Researcher: The target is the two-component-system connector protein AriR from Enterobacteriaceae: MQTQPIIASLSDKTLENFFSRSGEAMAEEAKLLGDVAQEMLAVGMPLTNKNLIICLIKSLDCAEGVVQADIIRKTLEIVVSHTSDDF

The starting nanobody, numbered sequentially like the target, is: QVQLQESGGGLVQAGGSLRLSCAASGNISNILNMGWYRQAPGKEREFVAGIFLSGNTKYADSVKGRFTISRDNAKNTVYLQMNSLKPEDTAVYYCAVKRVDEDSPDGLEDYWGQGTQVTVSS

Predicted complex (target, then binder):
């Protein structure tokens, strides 16, 4: 799997570890998260799990079609799971 | 705020079945996952089953194969079908919802129901 370099700059290293272990299975989700993180950097927003969740929710509201929405939902699930220990 | 209404608990013989329901109301936009926890007397609350926004499910090892979680998105209601019940399943079952909350430190807020008693007799 190609890991987006900006994912390594996130304050939460568990996300980087997850995507490193996931291989190609989560390639679209890793790309989306990287793209969101780069946009956050461009506007000076801190790269935190909180901000990633907020931005992903906004992206889901604007999703074009079922396939894009599914990728965003799965990406959001991954970030939330690494923000909370249980569920 | 989110209000959670649980139902379906009760007394059942070992080997029997129960179906729990949890309806979410109030500010239900941006609910990210819904699930069930349980707490037996003198024990810590433990995760039972959950369902993500994606539709993926997760189960505690102790209930896999016996319990099934499902969701009705139109009603914002989650169900827990409990089959092959054992005395060890006796507990108060709590519905839980995780919602986006921009004011919280991690962007998330947990909401809990009042709990419903499940008692499995020998």
């Amino acid at each position: 799997m190609q890991t987006q370099p900006i994912i390594a700059s996130l304050s939460d290293k568990t996300l980087e570890n997850f995507f490193s272990r996931s291989g190609e299975a989560m390639a679209e989700e890793a790309k989306l998260l990287g793209d969101v993180a780069q946009e956050m950097l461009a506007v000076g927003m801190p790269l935190t799990n909180k901000n990633l969740i907020i931005c992903l929710i906004k992206s889901l509201d604007c999703a074009e079609g079922v396939v894009q929405a599914d990728i965003i939902r799965k990406t959001l699930e991954i970030v939330v799971s690494h923000t909370s220990d249980d569920f | 705020q989110v209000q959670l209404q649980e139902s379906g608990g009760g007394l059942v013989q070992a080997g029997g079945s129960l179906r729990l329901s949890c309806a979410a109301s109030g500010n239900i936009s941006n609910i990210l996952n819904m699930g069930w926890y349980r707490q037996a007397p003198g024990k810590e609350r433990e995760f039972v089953a959950g369902i993500f926004l994606s539709g993926n499910t997760k189960y505690a090892d102790s209930v896999k194969g016996r319990f099934t979680i499902s969701r009705d998105n139109a009603k914002n209601t989650v169900y827990l079908q409990m089959n092959s019940l054992k005395p060890e399943d006796t507990a108060v079952y709590y519905c839980a919802v995780k919602r986006v909350d921009e004011d919280s430190p991690d962007g998330l807020e947990d909401y809990w129901g009042q709990g419903t008693q499940v008692t499995v007799s020998s």

Modeller: Every structure and binding outcome discussed here is computed rather than measured.

Researcher: The binder's Asn56, in CDR2, rests against target Glu77. Tell me what Asn56→Ser does to predicted affinity.

Modeller: It raises it. Ser56 hydrogen-bonds to target Lys74 and Glu77, probably because the shorter side chain places its hydroxyl, both a donor and an acceptor, within reach of the pair. This mutant becomes the template, the design on which further swaps are made.

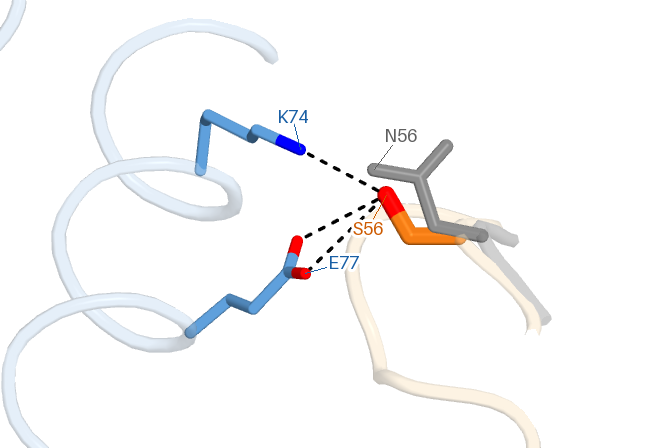
Asn56→Ser beside target Lys74 and Glu77, with the old side chain gray, the new one orange and target residues blue. These views use one predicted model apiece and draw its polar contacts as dashes; some don't hold up in repeat predictions, and the text doesn't count them.

Researcher: CDR1's Leu32 grazes target Ile53, Ile57, Leu76 and Val80, and CDR2's Ile51 grazes Phe87. Characterise the binding outcome of Leu32→Phe/Ile51→Val.

Modeller: Predicted binding is severely impaired, with no reliable placement on the target. A rigid ring may not fit that hydrophobic patch, though the valine could also contribute.

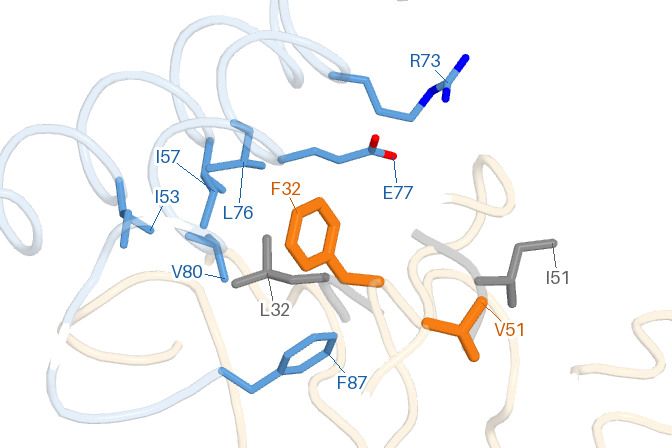
Leu32→Phe/Ile51→Val with target residues including Ile53, Ile57, Leu76, Val80 and Phe87.

Researcher: In CDR3, Gly107 skims target Lys50, while Leu108 lies against Ile53, Val80 and Thr83. If the template acquires Gly107→Ile/Leu108→Asp, which way would binding move?

Modeller: Sharply downward, the prediction says, and no convincing complex forms. Aspartate would put a charge on a largely nonpolar surface, and losing glycine may strain the loop.

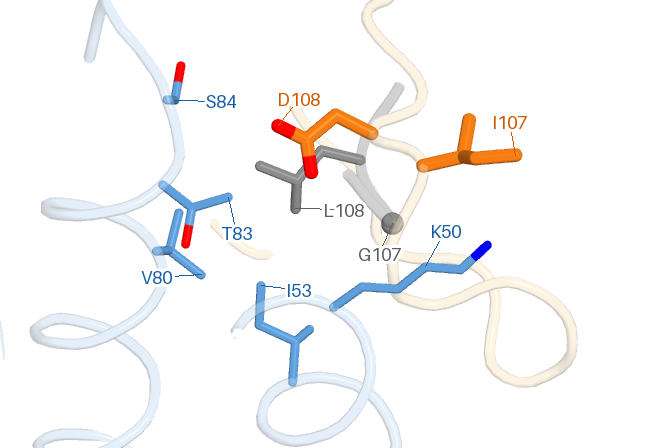
Gly107→Ile/Leu108→Asp laid onto the template's pose, near target Lys50, Ile53, Val80 and Thr83.

Researcher: CDR2's Phe52 contacts target Glu77 and Phe87, and CDR3's Pro105 just reaches Lys50. What does Phe52→Ile/Pro105→Ile do to affinity?

Modeller: It greatly lowers predicted affinity and leaves the binding position uncertain. Isoleucine may be a poor substitute for a flat ring beside target Phe87, or removing proline may loosen CDR3.

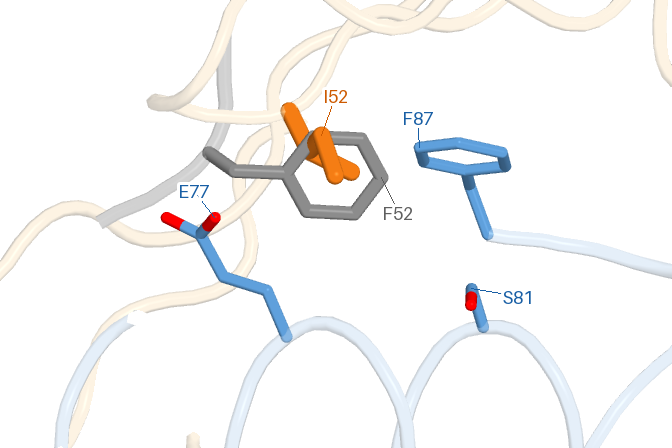
Phe52→Ile beside target Glu77, Ser81 and Phe87.

Researcher: CDR3's Glu102 touches target Ile54 and makes a backbone hydrogen bond to Lys50. With the binder's Phe52 still against target Glu77 and Phe87, characterise Phe52→Tyr/Glu102→Asp.

Modeller: Predicted binding is about unchanged, so the template stays. Tyr52 keeps both contacts and adds target Ser81, while Asp102 keeps the backbone bond but loses Ile54. The binder's framework Tyr37 gains contact with target Asp86 and Phe87, including a hydrogen bond to Asp86. Meanwhile binder Lys58 leaves Phe87, and target Asp86 loses both its salt bridge to binder Lys98 and its unfavorable closeness to binder Asp110. These changes may cancel.

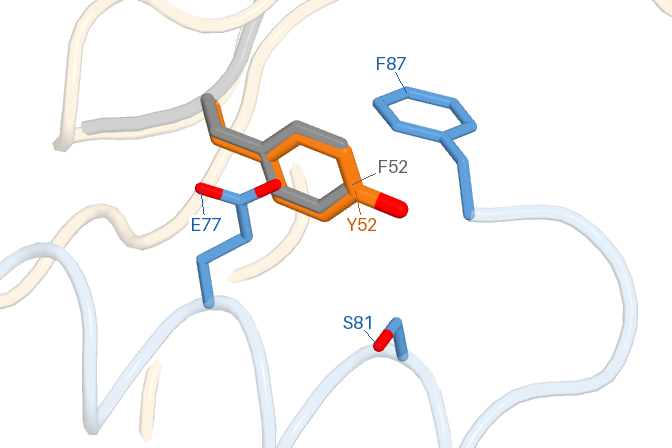
Phe52→Tyr beside target Glu77, Ser81 and Phe87.

Researcher: CDR2's Ser54 nestles against target Arg73 and Lys74 and hydrogen-bonds to Glu77. Binder Glu102 meets target Lys50 and Ile54. Where would Ser54→Gln/Glu102→Ser send binding?

Modeller: Far downward in the prediction, with no dependable pose. Glutamine may be too long to reproduce serine's hydrogen bond, but its effect cannot be separated from the other swap's.

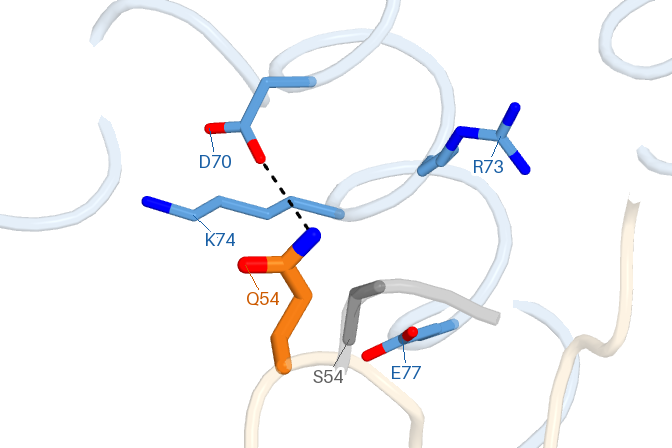
Ser54→Gln beside target Asp70, Arg73, Lys74 and Glu77.

Researcher: The binder's Ser56 bonds to target Lys74 and Glu77, and CDR3's Val100 sits on Ile53 and Ile57. Tell me what Ser56→Leu/Val100→Asp does to affinity.

Modeller: Expected affinity falls steeply, and the complex is unresolved. Leucine cannot make the hydroxyl's bonds, and aspartate would face two hydrophobic side chains, so either could be responsible.

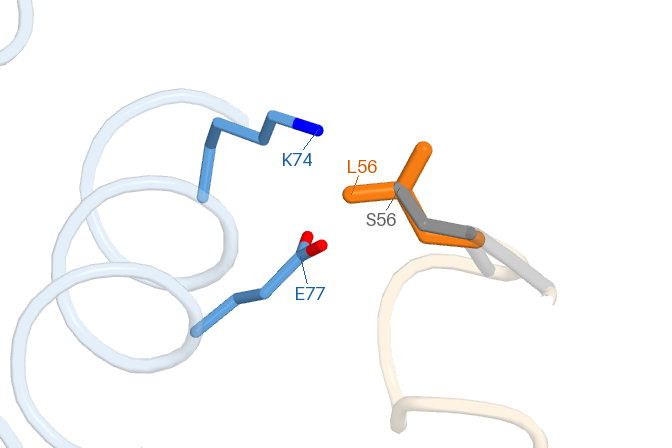
Ser56→Leu laid onto the template's pose, near target Lys74 and Glu77.

Researcher: CDR2's Leu53 leans on target Arg73, and CDR3's Ser104 has a backbone hydrogen bond to Lys50. Characterise the outcome of Leu53→Val/Ser104→Ala.

Modeller: Modelled binding is impaired. Ala104 retains the backbone bond, but Val53 hardly reaches target Arg73. The shorter valine probably gives up useful packing, although the pair does not isolate that.

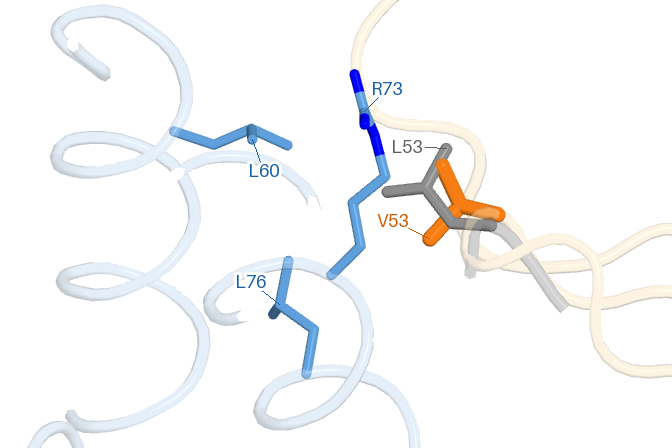
Leu53→Val beside target Leu60, Arg73 and Leu76.

Researcher: CDR1's Asn30 lies against target Ile57. If the template acquires Asn30→Asp, which way would binding move?

Modeller: Steeply downward, as computed. Asp30 makes only glancing contact with Ile57. Since the two side chains are nearly the same size, the likely cost is a negative charge beside a hydrophobic residue.

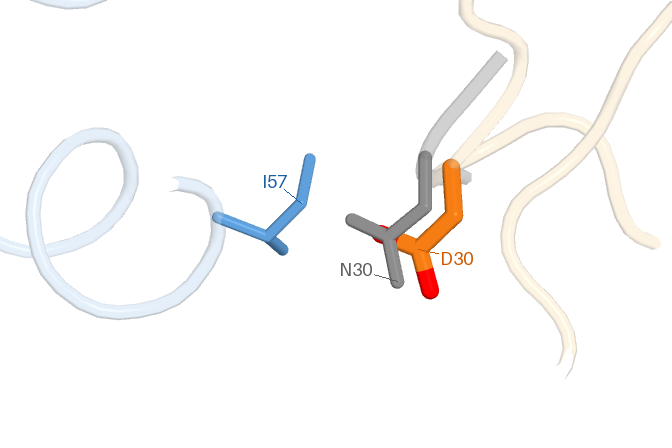
Asn30→Asp beside target Ile57.

Researcher: Return to binder Ser54, at target Arg73, Lys74 and Glu77, and binder Glu102, at Lys50 and Ile54. What does Ser54→Tyr/Glu102→Phe do to affinity?

Modeller: It cuts predicted affinity heavily, and no trustworthy arrangement emerges. Tyrosine may crowd the target helix where serine fits, and the added phenylalanine may also interfere.

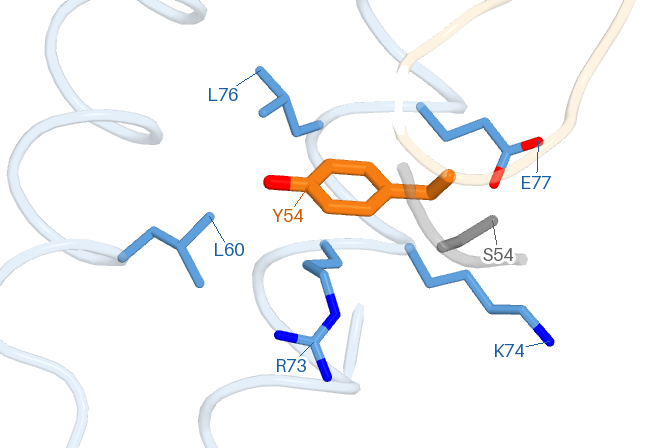
Ser54→Tyr with target residues including Arg73, Lys74 and Glu77.

Researcher: Binder Leu53 and Ser54 both touch target Arg73, with the serine also meeting Lys74 and Glu77. Characterise Leu53→Phe/Ser54→Leu.

Modeller: Binding is predicted to be much weaker, without a settled pose. Enlarging two neighbors while removing a hydroxyl plausibly spoils the fit of CDR2 against the helix.

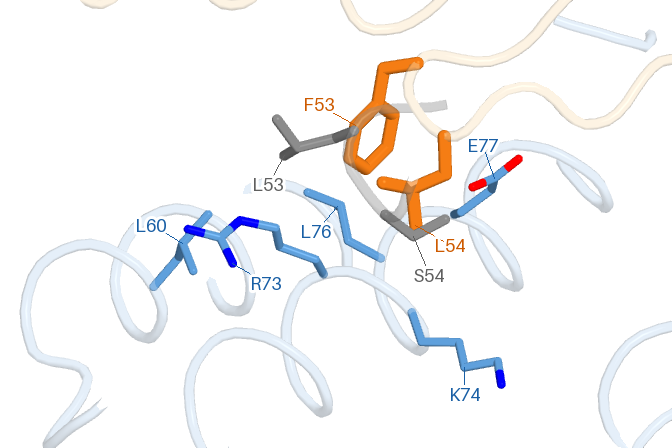
Leu53→Phe/Ser54→Leu beside target Leu60, Arg73, Lys74, Leu76 and Glu77.

Researcher: Binder Phe52 contacts target Glu77 and Phe87, while CDR3's Asp106 brushes Lys50, Ile53 and Thr83. Where would Phe52→His/Asp106→Ser take binding?

Modeller: Upward, by prediction, and this mutant becomes the template. Both positions keep the same partners, so the contacts do not explain the gain. A more polar ring might suit target Glu77, but neither swap can be credited alone.

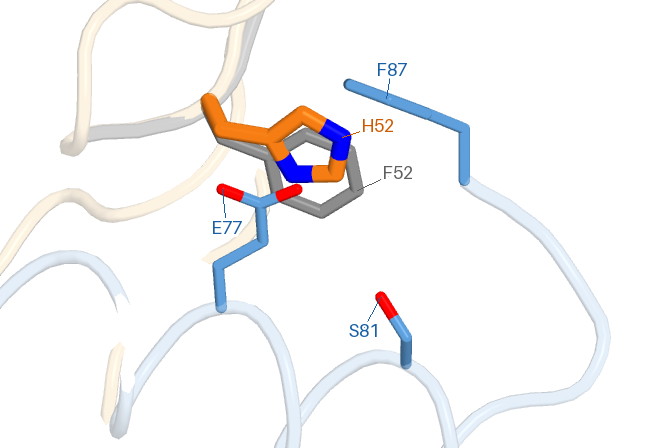
Phe52→His beside target Glu77, Ser81 and Phe87.

Researcher: Binder Ser54 still bonds to target Glu77, and binder Leu108 covers Ile53, Val80 and Thr83. Tell me what Ser54→Asp/Leu108→Glu does to affinity.

Modeller: It lowers modelled affinity drastically, leaving no credible complex. Aspartate could repel target Glu77, while glutamate would bring charge to the patch that leucine covers.

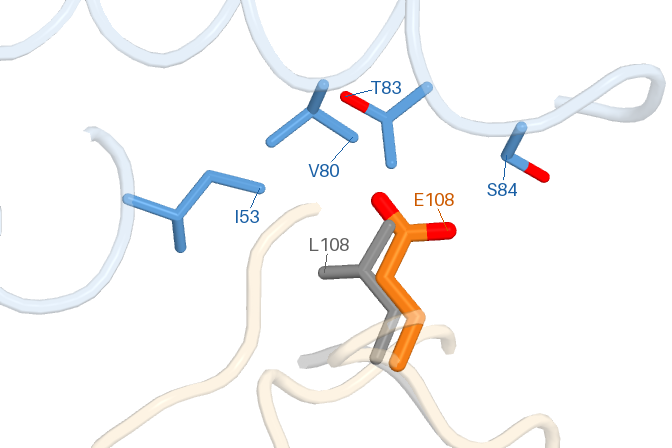
Leu108→Glu laid onto the template's pose, near target Ile53, Val80, Thr83 and Ser84.

Researcher: In this template, Ser56 hydrogen-bonds to target Glu77, and Val100 rests on target Ile53 and Ile57. Characterise Ser56→Ala/Val100→Ala.

Modeller: Predicted binding is strongly impaired. Both alanines only skim those partners, the hydrogen bond is gone, and binder His52 loses its packing against target Phe87. Trimming both side chains seems to loosen the interface beyond the swapped positions.

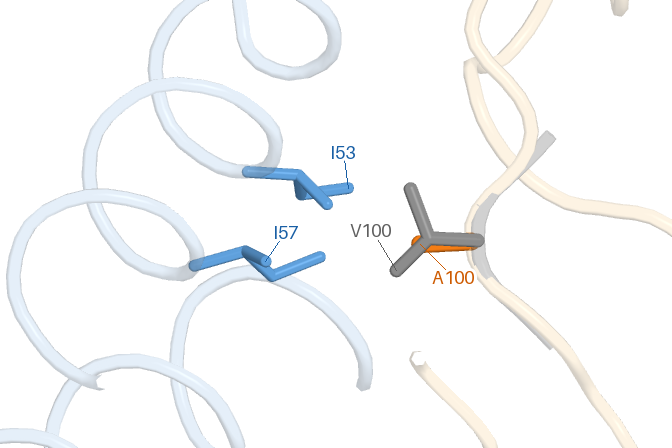
Val100→Ala beside target Ile53 and Ile57.

Researcher: CDR1's Met34 lightly touches target Phe87, and binder Ser54 sits at Arg73, Lys74 and Glu77. Which way would binding move with Met34→Leu/Ser54→Thr?

Modeller: A long way down, as modelled, with the pose in doubt. Threonine keeps a hydroxyl, but its extra methyl may crowd the site. Alternatively, replacing methionine may disturb the nanobody's own packing.

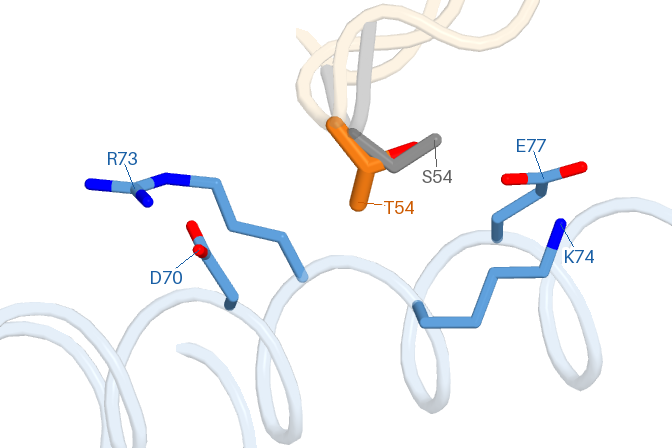
Ser54→Thr laid onto the template's pose, near target Asp70, Arg73, Lys74 and Glu77.

Researcher: CDR3's Lys98 hydrogen-bonds to target Ser84, forms a salt bridge with Asp86 and contacts Phe87. Asp103, also in CDR3, grazes target Lys50. What does Lys98→Leu/Asp103→Glu do to affinity?

Modeller: Computed affinity drops sharply, and the binder finds no clear position. Leucine can make neither of lysine's polar interactions with the target loop, a plausible cause, though the other swap may contribute.

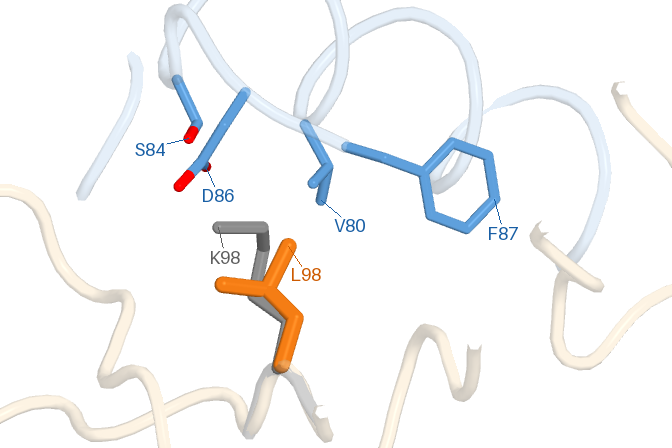
Lys98→Leu laid onto the template's pose, near target Val80, Ser84, Asp86 and Phe87.

Researcher: CDR1's Ile28 has no consistent contact with the target, while binder Val100 sits on target Ile53 and Ile57. Characterise Ile28→Thr/Val100→Tyr.

Modeller: Predicted binding improves, and both swaps enter the template. Tyr100 spans target Ile53, Ile54 and Ile57, while binder Glu102 gives up Ile54. Thr28 still makes no lasting contact. Broader coverage of the isoleucines by the ring is the likely reason, though an indirect effect of threonine remains possible.

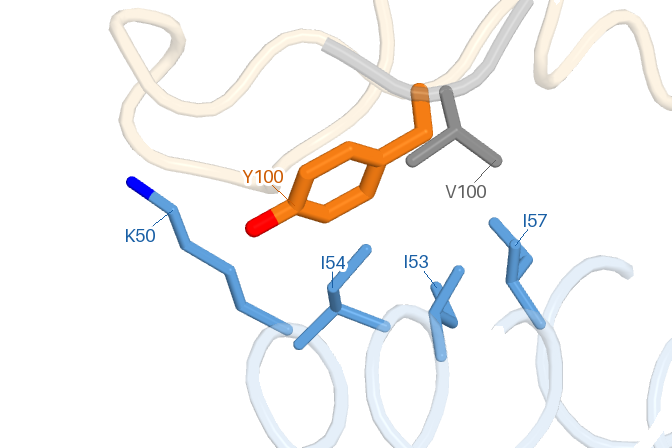
Val100→Tyr beside target Lys50, Ile53, Ile54 and Ile57.

Researcher: CDR1's Asn33 lies against target Phe87, and binder Lys98 now touches and hydrogen-bonds to Ser84. If the template acquires Asn33→Glu/Lys98→Leu, where would binding go?

Modeller: It is expected to fall a long way, with no well-defined complex. Adding a negative charge and removing a positive one probably suits the loop carrying target Asp86 poorly.

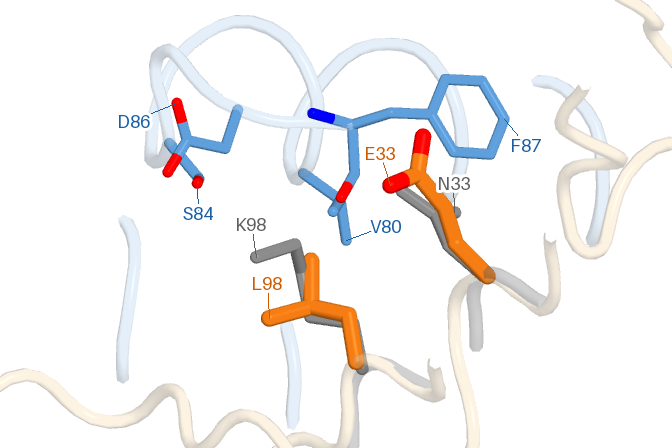
Asn33→Glu/Lys98→Leu laid onto the template's pose, near target Val80, Ser84, Asp86 and Phe87.

Researcher: Binder Ile51 brushes target Phe87, and binder Ser106 brushes Lys50 and Thr83. Tell me what Ile51→Leu/Ser106→Glu does to affinity.

Modeller: It greatly reduces predicted affinity. Leu51 still only brushes target Phe87, and Glu106 settles against target Thr83. These contacts do not account for so large a loss.

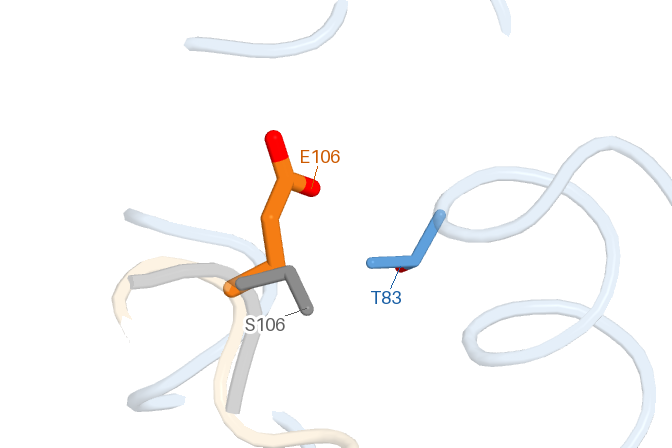
Ser106→Glu beside target Thr83.

Researcher: Which design comes out best overall?

Modeller: The template carrying Ile28→Thr/Phe52→His/Asn56→Ser/Val100→Tyr/Asp106→Ser. It is predicted to bind far better than the starting nanobody, with a confidently modelled interface. Its sequence is: QVQLQESGGGLVQAGGSLRLSCAASGNTSNILNMGWYRQAPGKEREFVAGIHLSGSTKYADSVKGRFTISRDNAKNTVYLQMNSLKPEDTAVYYCAVKRYDEDSPSGLEDYWGQGTQVTVSS

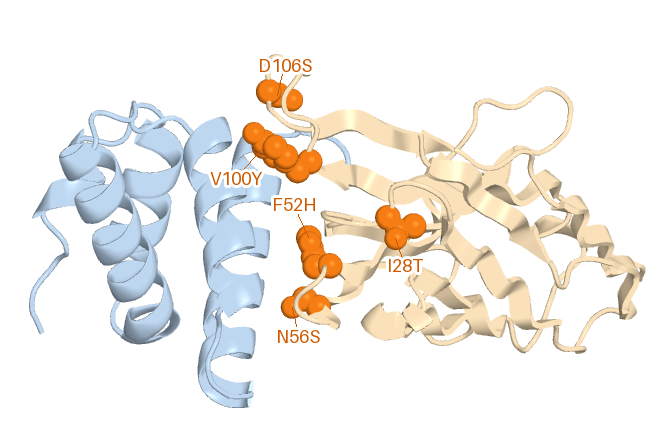
The whole final complex, with the target pale blue, the binder pale orange and side chains that differ from the start as orange spheres.

Researcher: What does this target want from a binder?

Modeller: The predictions favor hydrophobic cover for the nonpolar parts of its helices. Binder Tyr100 lies across target Ile53, Ile54 and Ile57, binder Leu108 covers Ile53, Val80 and Thr83, and binder Leu32 meets Ile57 and Leu76. The binder's neutral Asn30 also borders Ile57.

In CDR2, they favor small hydroxyl side chains at 54 and 56 to bond with target Glu77, leucine at 53 to reach Arg73, and a ring at 52 against Glu77 and Phe87. Binder Asn33, Phe47 and Lys58 also surround Phe87. In CDR3, Lys98 supplies a hydrogen bond to target Ser84, and positions 102 and 104 hold target Lys50 through backbone bonds.

The clearest thing to avoid is aspartate at binder position 30. With less certainty, because those swaps come in pairs, the predictions also disfavor acidic residues at 33, 100 or 108, replacing Ser54, leucine at 98, and trimming 56 and 100 to alanine.